# Designing a nanobody against a SnoaL-like protein from Lentilactobacillus

The site on this SnoaL-like domain-containing protein posed a problem of mixed chemistry. Its largely helical surface set leucine and alanine among glutamines, histidines and charged groups, so a binder had to cover nonpolar patches without stranding the polar atoms beside them.

Target sequence: MSEKEQTINQYFQLSDQASKSQAALHSIIELFADDAEIFGATGETCAGTKAITNFFTDFFNRNVKLKHLCHVFMADNHYKAEWAVSGQKKTGDLFALHGYDTYEFDSTNHIKYLKVTIAN

Starting nanobody: QVQLVESGGGLVQAGGSLRLSCAVSGRTFNILAMGWFRQAPGKEREFVATIYGTKGTKLYADSVKGRFTISRDTAKNMVFLQMNSLKIEDTALYYCAVAKLEPDDDDDDYEVTIYWGQGTQVTVSS

Here is the predicted structure of the unmutated complex.
Amino acid sequence: MSEKEQTINQYFQLSDQASKSQAALHSIIELFADDAEIFGATGETCAGTKAITNFFTDFFNRNVKLKHLCHVFMADNHYKAEWAVSGQKKTGDLFALHGYDTYEFDSTNHIKYLKVTIAN
Amino acid sequence: QVQLVESGGGLVQAGGSLRLSCAVSGRTFNILAMGWFRQAPGKEREFVATIYGTKGTKLYADSVKGRFTISRDTAKNMVFLQMNSLKIEDTALYYCAVAKLEPDDDDDDYEVTIYWGQGTQVTVSS
């Protein structure tokens, strides 16, 4: 398993803990380059550490429980992940989503680009 | 399965300095963060400082910003707390802590486990 595949797997493992662990939340942020960009499924964008920190903090604060399955693969000269998540919001609402991520990494093996696409 | 040993505590006059050290041994893989917490008599344990990941991002409690500095030696699995401009209210038992990402009993799930040291006493006198 490549170092980049290991980073992506760790990202999903940490995502299942970040709603209840500050260590997990900040460790997700540590996987991203300081100048990284995230492109969300509905057209939202985050660039740089401050925006990415706010994005993940807000997301995980809205949820009490998350469980991801993921499959990391290579396509179109990029690392990608197919994922499925079930979750419960702080409001009590249950949800489930299926989607795909596209990743690019910098020379120090930090995530520099993440594009999220929701299937269905 | 992880052992944390703090050292460097003691008695110091207000305005003085101390350097705390923590050696981490045992199963040290998958450490997410290393940090310091403190507990004064009759109070809850409170966060002091943490250093994260490969980039070494540092976070501090507001009460210690500008006075305390966290650092680490990753090769030796050590974390340090340089405490300057000490105040009487800094008097506490200081704990080293390590957060690890570990598989739980089911192997398919991962969780964060916090490991604690026994603590080292810091006493600041007037």

Residues are numbered sequentially along each chain, not by an antibody scheme. All structures and outcomes came from computational prediction, and none was measured experimentally.

In the starting model, the nanobody's CDR1 touched the target's L14 and S27, CDR2 gathered around the target's E30, and CDR3 ran from the target's Q13 and Q17 to its K67. Each step made two edits to the nanobody and was compared with the parent sequence, the best design up to that point.

## Step 1: L to K at position 32, G to D at position 53

L32 in CDR1 packed against the target's L14 and S27, while G53 in CDR2 only grazed E30. Predicted binding was weaker after the edits. K32 kept S27 and hydrogen-bonded to the target's Q10 but lost L14, and D53 made no new contact. Giving up leucine packing or placing an acid near a glutamate could each have been costly.

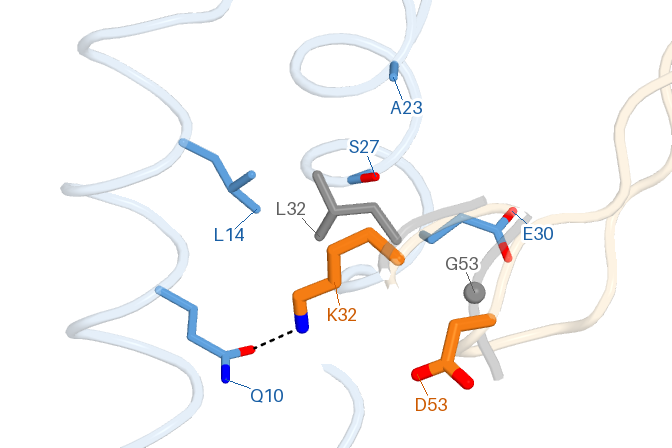
L to K at position 32 and G to D at position 53 near the target's Q10, L14, S27 and E30, with old side chains gray, new ones orange and target residues blue. The close-ups each come from a single predicted structure, whose polar contacts are dashed; the text counts only contacts that most of the models share.

## Step 2: L to I at position 59, D to E at position 109

L59 in CDR2 rested on the target's H26, and D109 in CDR3 formed a salt bridge with its K67. The pair was predicted to be harmless, though no improvement, so the parent sequence stayed. I59 still met H26, whereas E109 hardly reached K67, suggesting that this exact salt bridge was dispensable.

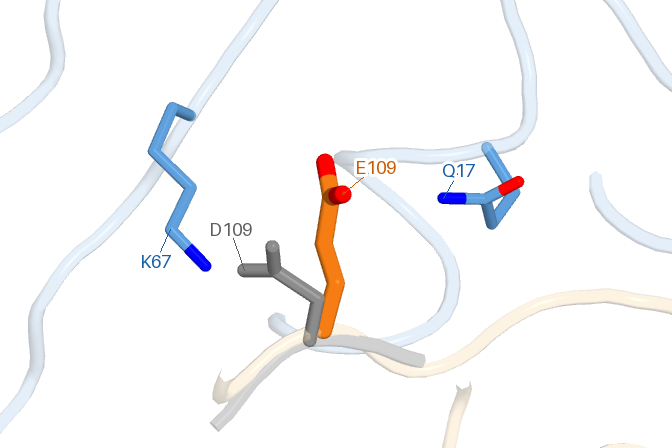
D to E at position 109, with the target's Q17 and K67.

## Step 3: K to S at position 55, L to D at position 101

K55 in CDR2 packed on the target's E30 and H110, hydrogen-bonded to E30 through its own backbone and to the backbone of F32, and formed a salt bridge with D34. L101 in CDR3 lay against the target's L14. The edits were predicted to destabilize the complex severely, and no reliable pose emerged. Serine probably could not span lysine's contacts, and aspartate brought charge to a nonpolar patch.

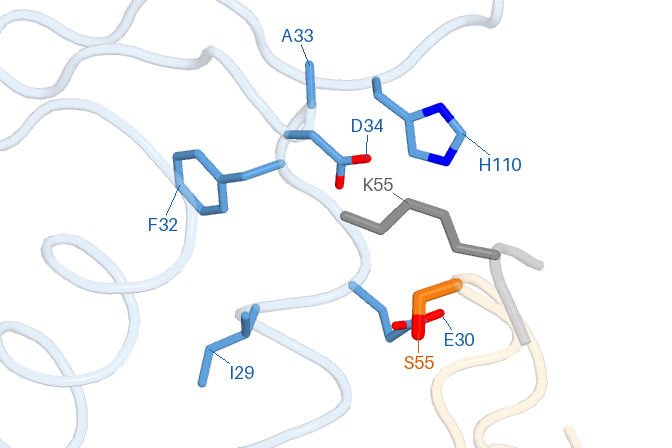
K to S at position 55, overlaid on the parent's pose, with the target's E30, F32, D34 and H110.

## Step 4: Y to A at position 52, L to I at position 59

Y52 in CDR2 covered the target's A23, H26 and E30, and L59 also touched H26. Predicted binding was far weaker, with no trustworthy placement of the nanobody. Since I59 had been tolerated in step 2, the likelier cause was alanine, which removed the ring and offered no polar group in exchange.

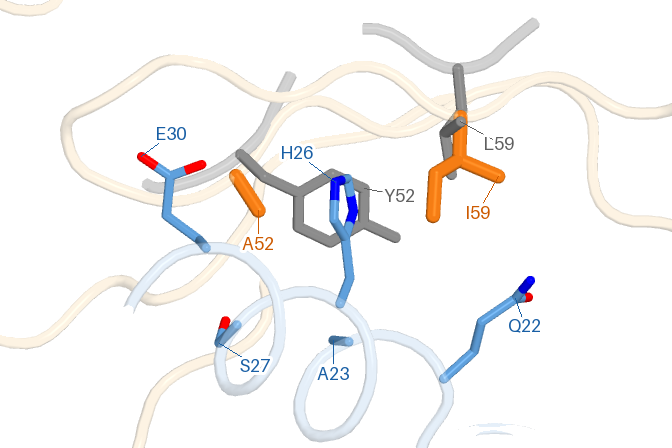
Y to A at position 52 and L to I at position 59, with the target's A23, H26 and E30.

## Step 5: Y to V at position 52, G to L at position 56

Y52 spread across the target's A23, H26 and E30, while G56 in CDR2 only brushed E30. This combination was predicted to be very harmful, and the binding geometry became uncertain. Valine, like alanine, had neither the ring nor a hydroxyl, and leucine may have crowded the loop.

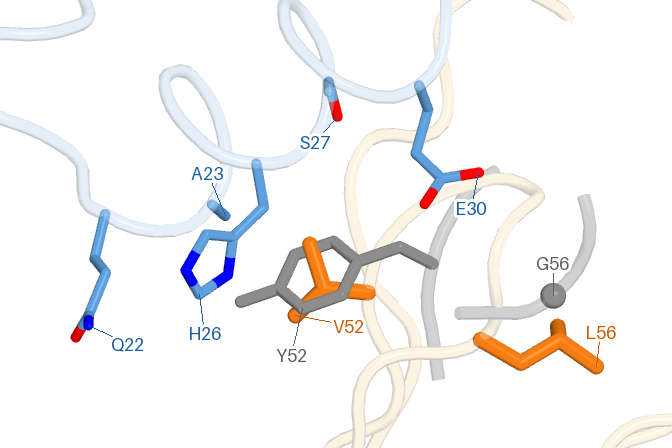
Y to V at position 52 and G to L at position 56, with the target's A23, H26 and E30.

## Step 6: L to Q at position 32, T to H at position 54

L32 contacted the target's L14 and S27, and T54 in CDR2 hydrogen-bonded to its H110. The model predicted a large destabilization and could not place the nanobody with confidence. Glutamine may have been too polar beside L14, or histidine the wrong shape for threonine's space.

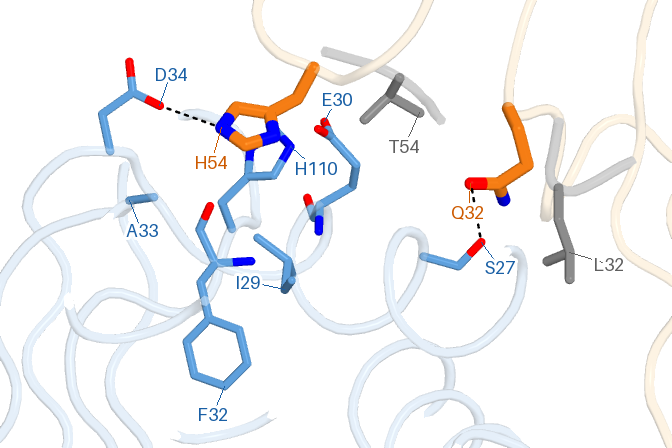
T to H at position 54 and L to Q at position 32, with the target's S27, E30 and H110.

## Step 7: L to P at position 59, L to Y at position 101

L59 packed on the target's H26 and L101 on its L14. Replacing both made predicted binding much weaker and left no dependable structure. Proline could have distorted the strand leaving CDR2, and tyrosine could have been too bulky beside L14.

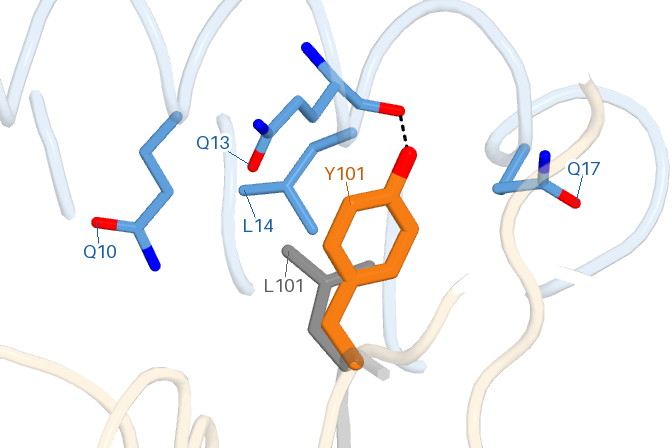
L to Y at position 101, with the target's Q10, Q13, L14 and Q17.

## Step 8: K to H at position 55, L to H at position 59

K55 linked the target's E30, F32, D34 and H110, while L59 leaned on H26. The two histidines were predicted to be strongly harmful, and the pose was unresolved. Shorter than lysine and mostly uncharged, histidine was probably a poor partner for D34, though the edit at 59 may have contributed.

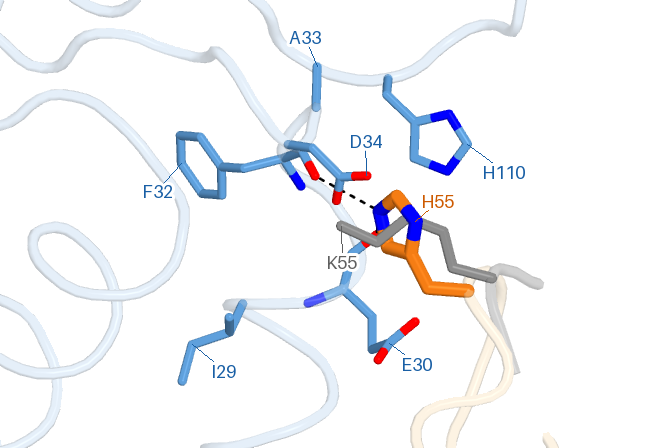
K to H at position 55, with the target's E30, F32, D34 and H110.

## Step 9: T to A at position 54, E to D at position 111

T54 hydrogen-bonded to the target's H110, and E111 in CDR3 scarcely met its Q17. Predicted binding became far weaker. A54 packed on E30 without the H110 bond, and D111 gained a hydrogen bond to Q17. Contacts with the target's A23, H26 and K67 disappeared elsewhere, so the new bond apparently could not offset a wider loosening.

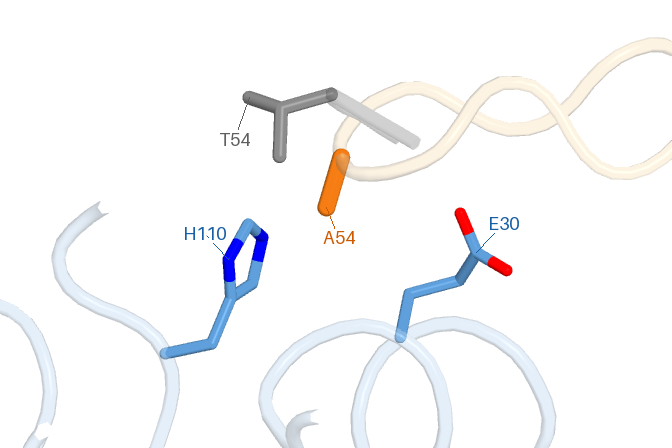
T to A at position 54, with the target's E30 and H110.

## Step 10: G to E at position 56, Y to K at position 110

G56 lay at the edge of the target's E30. The nanobody's Y110, in CDR3, packed on the target's Q13 and bonded through its backbone to Q17. These edits were predicted to destabilize the complex. Both new residues kept the old contacts, which therefore did not explain the result, although E56 might have been repelled by E30.

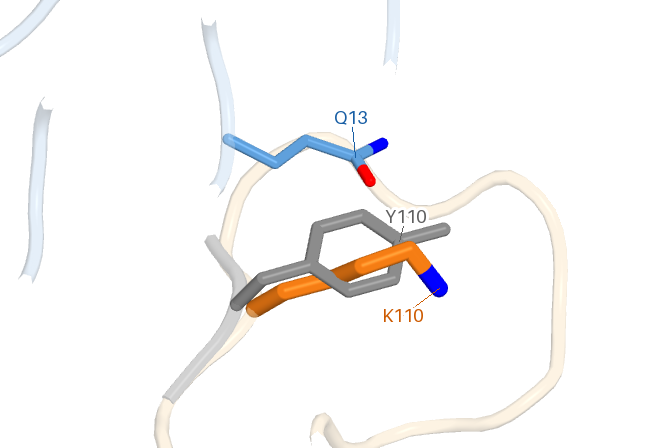
Y to K at position 110, with the target's Q13.

## Step 11: G to N at position 53, T to G at position 57

G53 had only a glancing contact with the target's E30, to which T57 in CDR2 hydrogen-bonded. The pair was predicted to be helpful and entered the parent sequence. N53 remained peripheral, while G57 bonded to E30 through its backbone. The nanobody's T54 traded its H110 bond for packing on E30, and its L32 lost S27. Glycine may have let the loop settle around the carboxylate, but neither edit was tried alone.

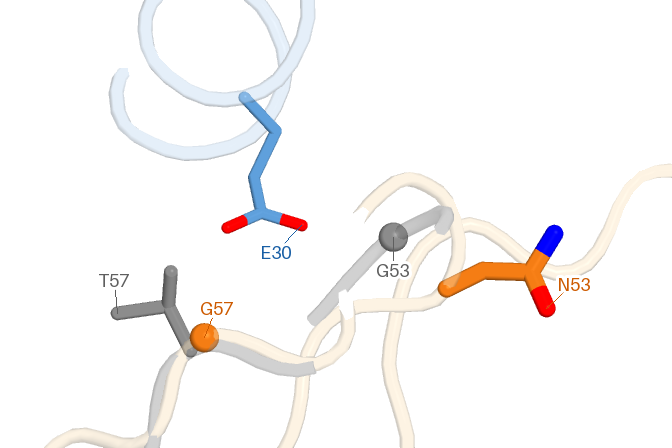
T to G at position 57 and G to N at position 53, with the target's E30.

## Step 12: G to S at position 57, D to F at position 109

G57 offered its backbone to the target's E30, and D109 paired with its K67. Predicted binding was weaker than for the new parent sequence. S57 still hydrogen-bonded to E30, F109 packed on K67, and L32 regained S27. Losing either the backbone bond or the negative charge near K67 may have been responsible.

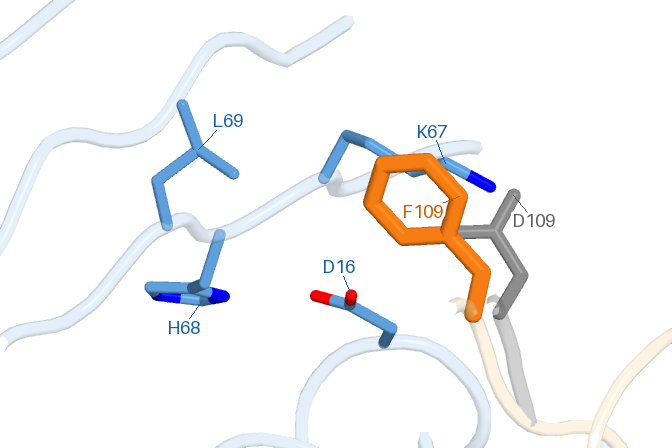
D to F at position 109, with the target's D16, K67, H68 and L69.

## Step 13: Y to S at position 52, T to I at position 54

In the parent sequence, Y52 packed on the target's H26 and E30, and T54 on E30. The edits were predicted to stabilize the complex, and both were carried forward. S52 hydrogen-bonded to E30 and packed against it. I54 packed on the target's S27, E30 and L31 and made a backbone hydrogen bond to H110, while the nanobody's L32 recovered S27 and its V112 reached A24.

Serine supplied a hydroxyl that alanine and valine had lacked, and isoleucine kept threonine's branching while adding nonpolar surface. Both plausibly mattered, but their shares could not be separated.

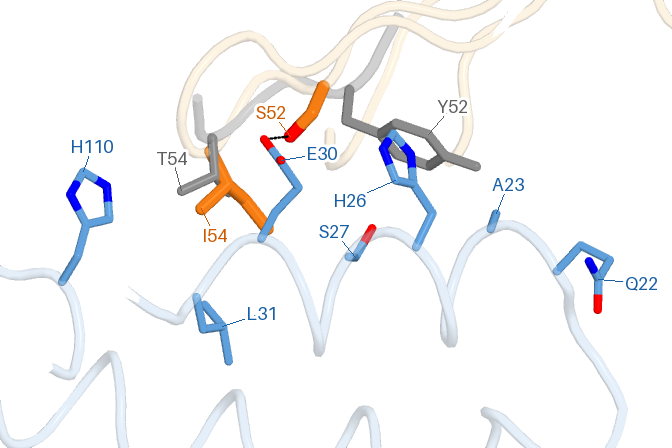
T to I at position 54 and Y to S at position 52, with the target's H26, S27, E30, L31 and H110.

## Step 14: L to I at position 32, G to Y at position 57

L32 sat against the target's L14 and S27, and G57 made its backbone bond to E30. A large loss of binding was predicted, and no credible pose remained. Tyrosine probably crowded the loop around E30, though isoleucine's different branching may also have fitted badly.

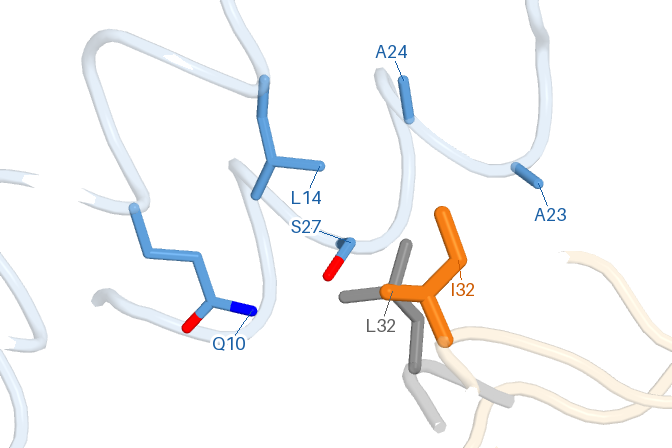
L to I at position 32, with the target's L14, A23, A24 and S27.

## Step 15: L to Y at position 32, I to L at position 54

L32 touched the target's L14 and S27, and I54 engaged its S27, E30, L31 and H110. The pair was predicted to be very harmful, leaving the nanobody without a well-defined position. Tyrosine may have been too large, and leucine lacked the branch next to the backbone shared by threonine and isoleucine.

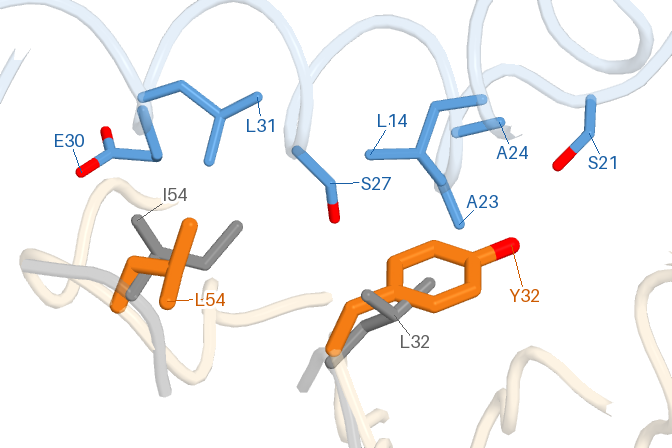
L to Y at position 32 and I to L at position 54, with the target's L14, S27, E30 and L31.

## Step 16: L to F at position 101, D to P at position 109

L101 now packed on the target's Q13 and L14, and D109 held the salt bridge to K67. The complex was predicted to be greatly destabilized. F101 met Q10 and Q13 but lost L14, and P109 made no lasting contact. New contacts formed with the target's Q22 and H26, while the backbone bonds from the nanobody's I54, G56 and Y110 vanished. The ring or the proline probably shifted the whole nanobody.

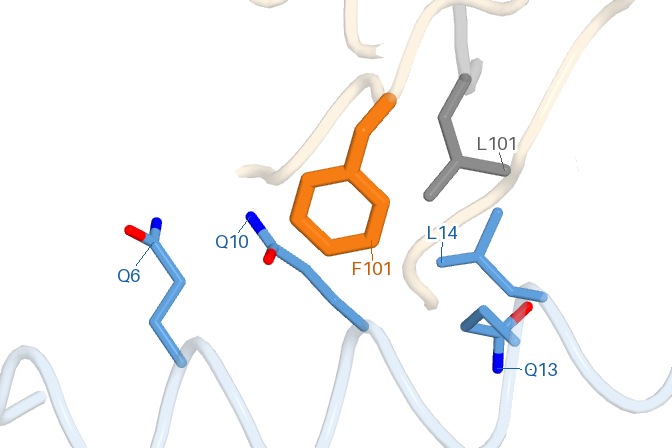
L to F at position 101, with the target's Q10, Q13 and L14.

## Step 17: S to Y at position 52, G to T at position 57

S52 and G57 both hydrogen-bonded to the target's E30, the latter through its backbone. Restoring the starting residues made predicted binding weaker. Y52 again covered A23, H26 and E30, and T57 bonded to E30. However, I54 lost S27 and moved its backbone bond from H110 to E30, suggesting that smaller neighbors had helped it seat.

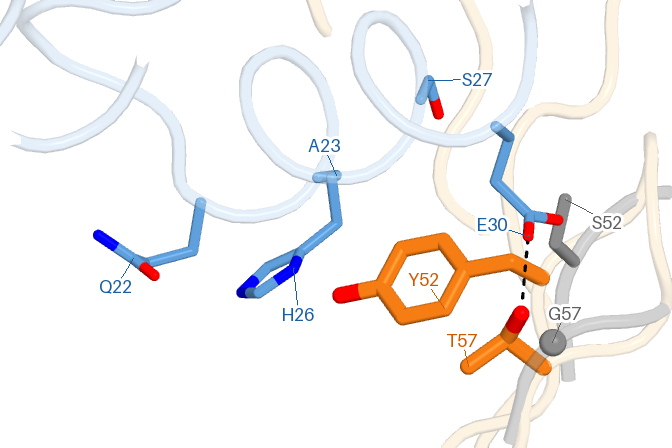
S to Y at position 52 and G to T at position 57, with the target's A23, H26, S27 and E30.

## The resulting design

The best design came from step 13 and carried four edits, all in CDR2: Y to S at position 52, G to N at position 53, T to I at position 54 and T to G at position 57. Its interface was modelled with confidence, and its predicted binding was far stronger than that of the starting nanobody.

Final nanobody: QVQLVESGGGLVQAGGSLRLSCAVSGRTFNILAMGWFRQAPGKEREFVATISNIKGGKLYADSVKGRFTISRDTAKNMVFLQMNSLKIEDTALYYCAVAKLEPDDDDDDYEVTIYWGQGTQVTVSS

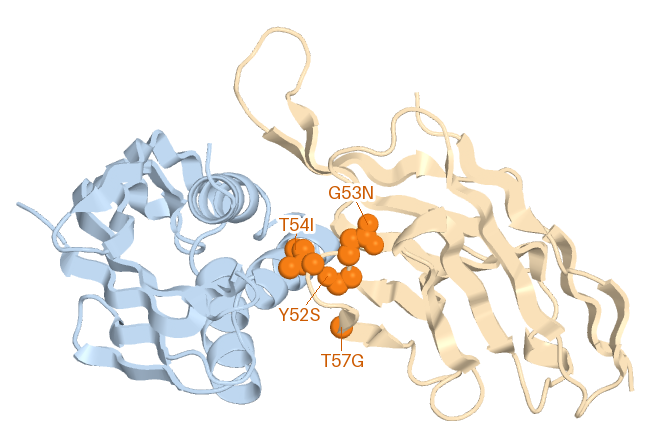
The final complex, with the target pale blue, the nanobody pale orange and side chains that differ from the start as orange spheres.

## What this target wants from a binder

The predictions favored a compact CDR2 surrounding the target's E30 with hydrogen bonds, from serine at nanobody position 52 and the backbones of K55, G56 and G57. They favored isoleucine at 54, against the target's S27 and L31, and a long, positive side chain at 55 to reach the target's F32 backbone and D34.

Around that center, they favored leucines at nanobody positions 32 and 101 to cover the target's L14, and leucine or isoleucine at 59 against its H26. In CDR3, the best design kept Y110 and V112 along the target's Q13, Q17 and A24, and an acid at 109 near K67, where glutamate was also tolerated.

The predictions disfavored variants with acids or bulky residues at the CDR2 glycines, shorter residues at 55, charged or aromatic residues at 32 or 101, alanine or valine at 52, or proline at 59 or 109. Because every edit came with a partner, these preferences remained inferences from pairs.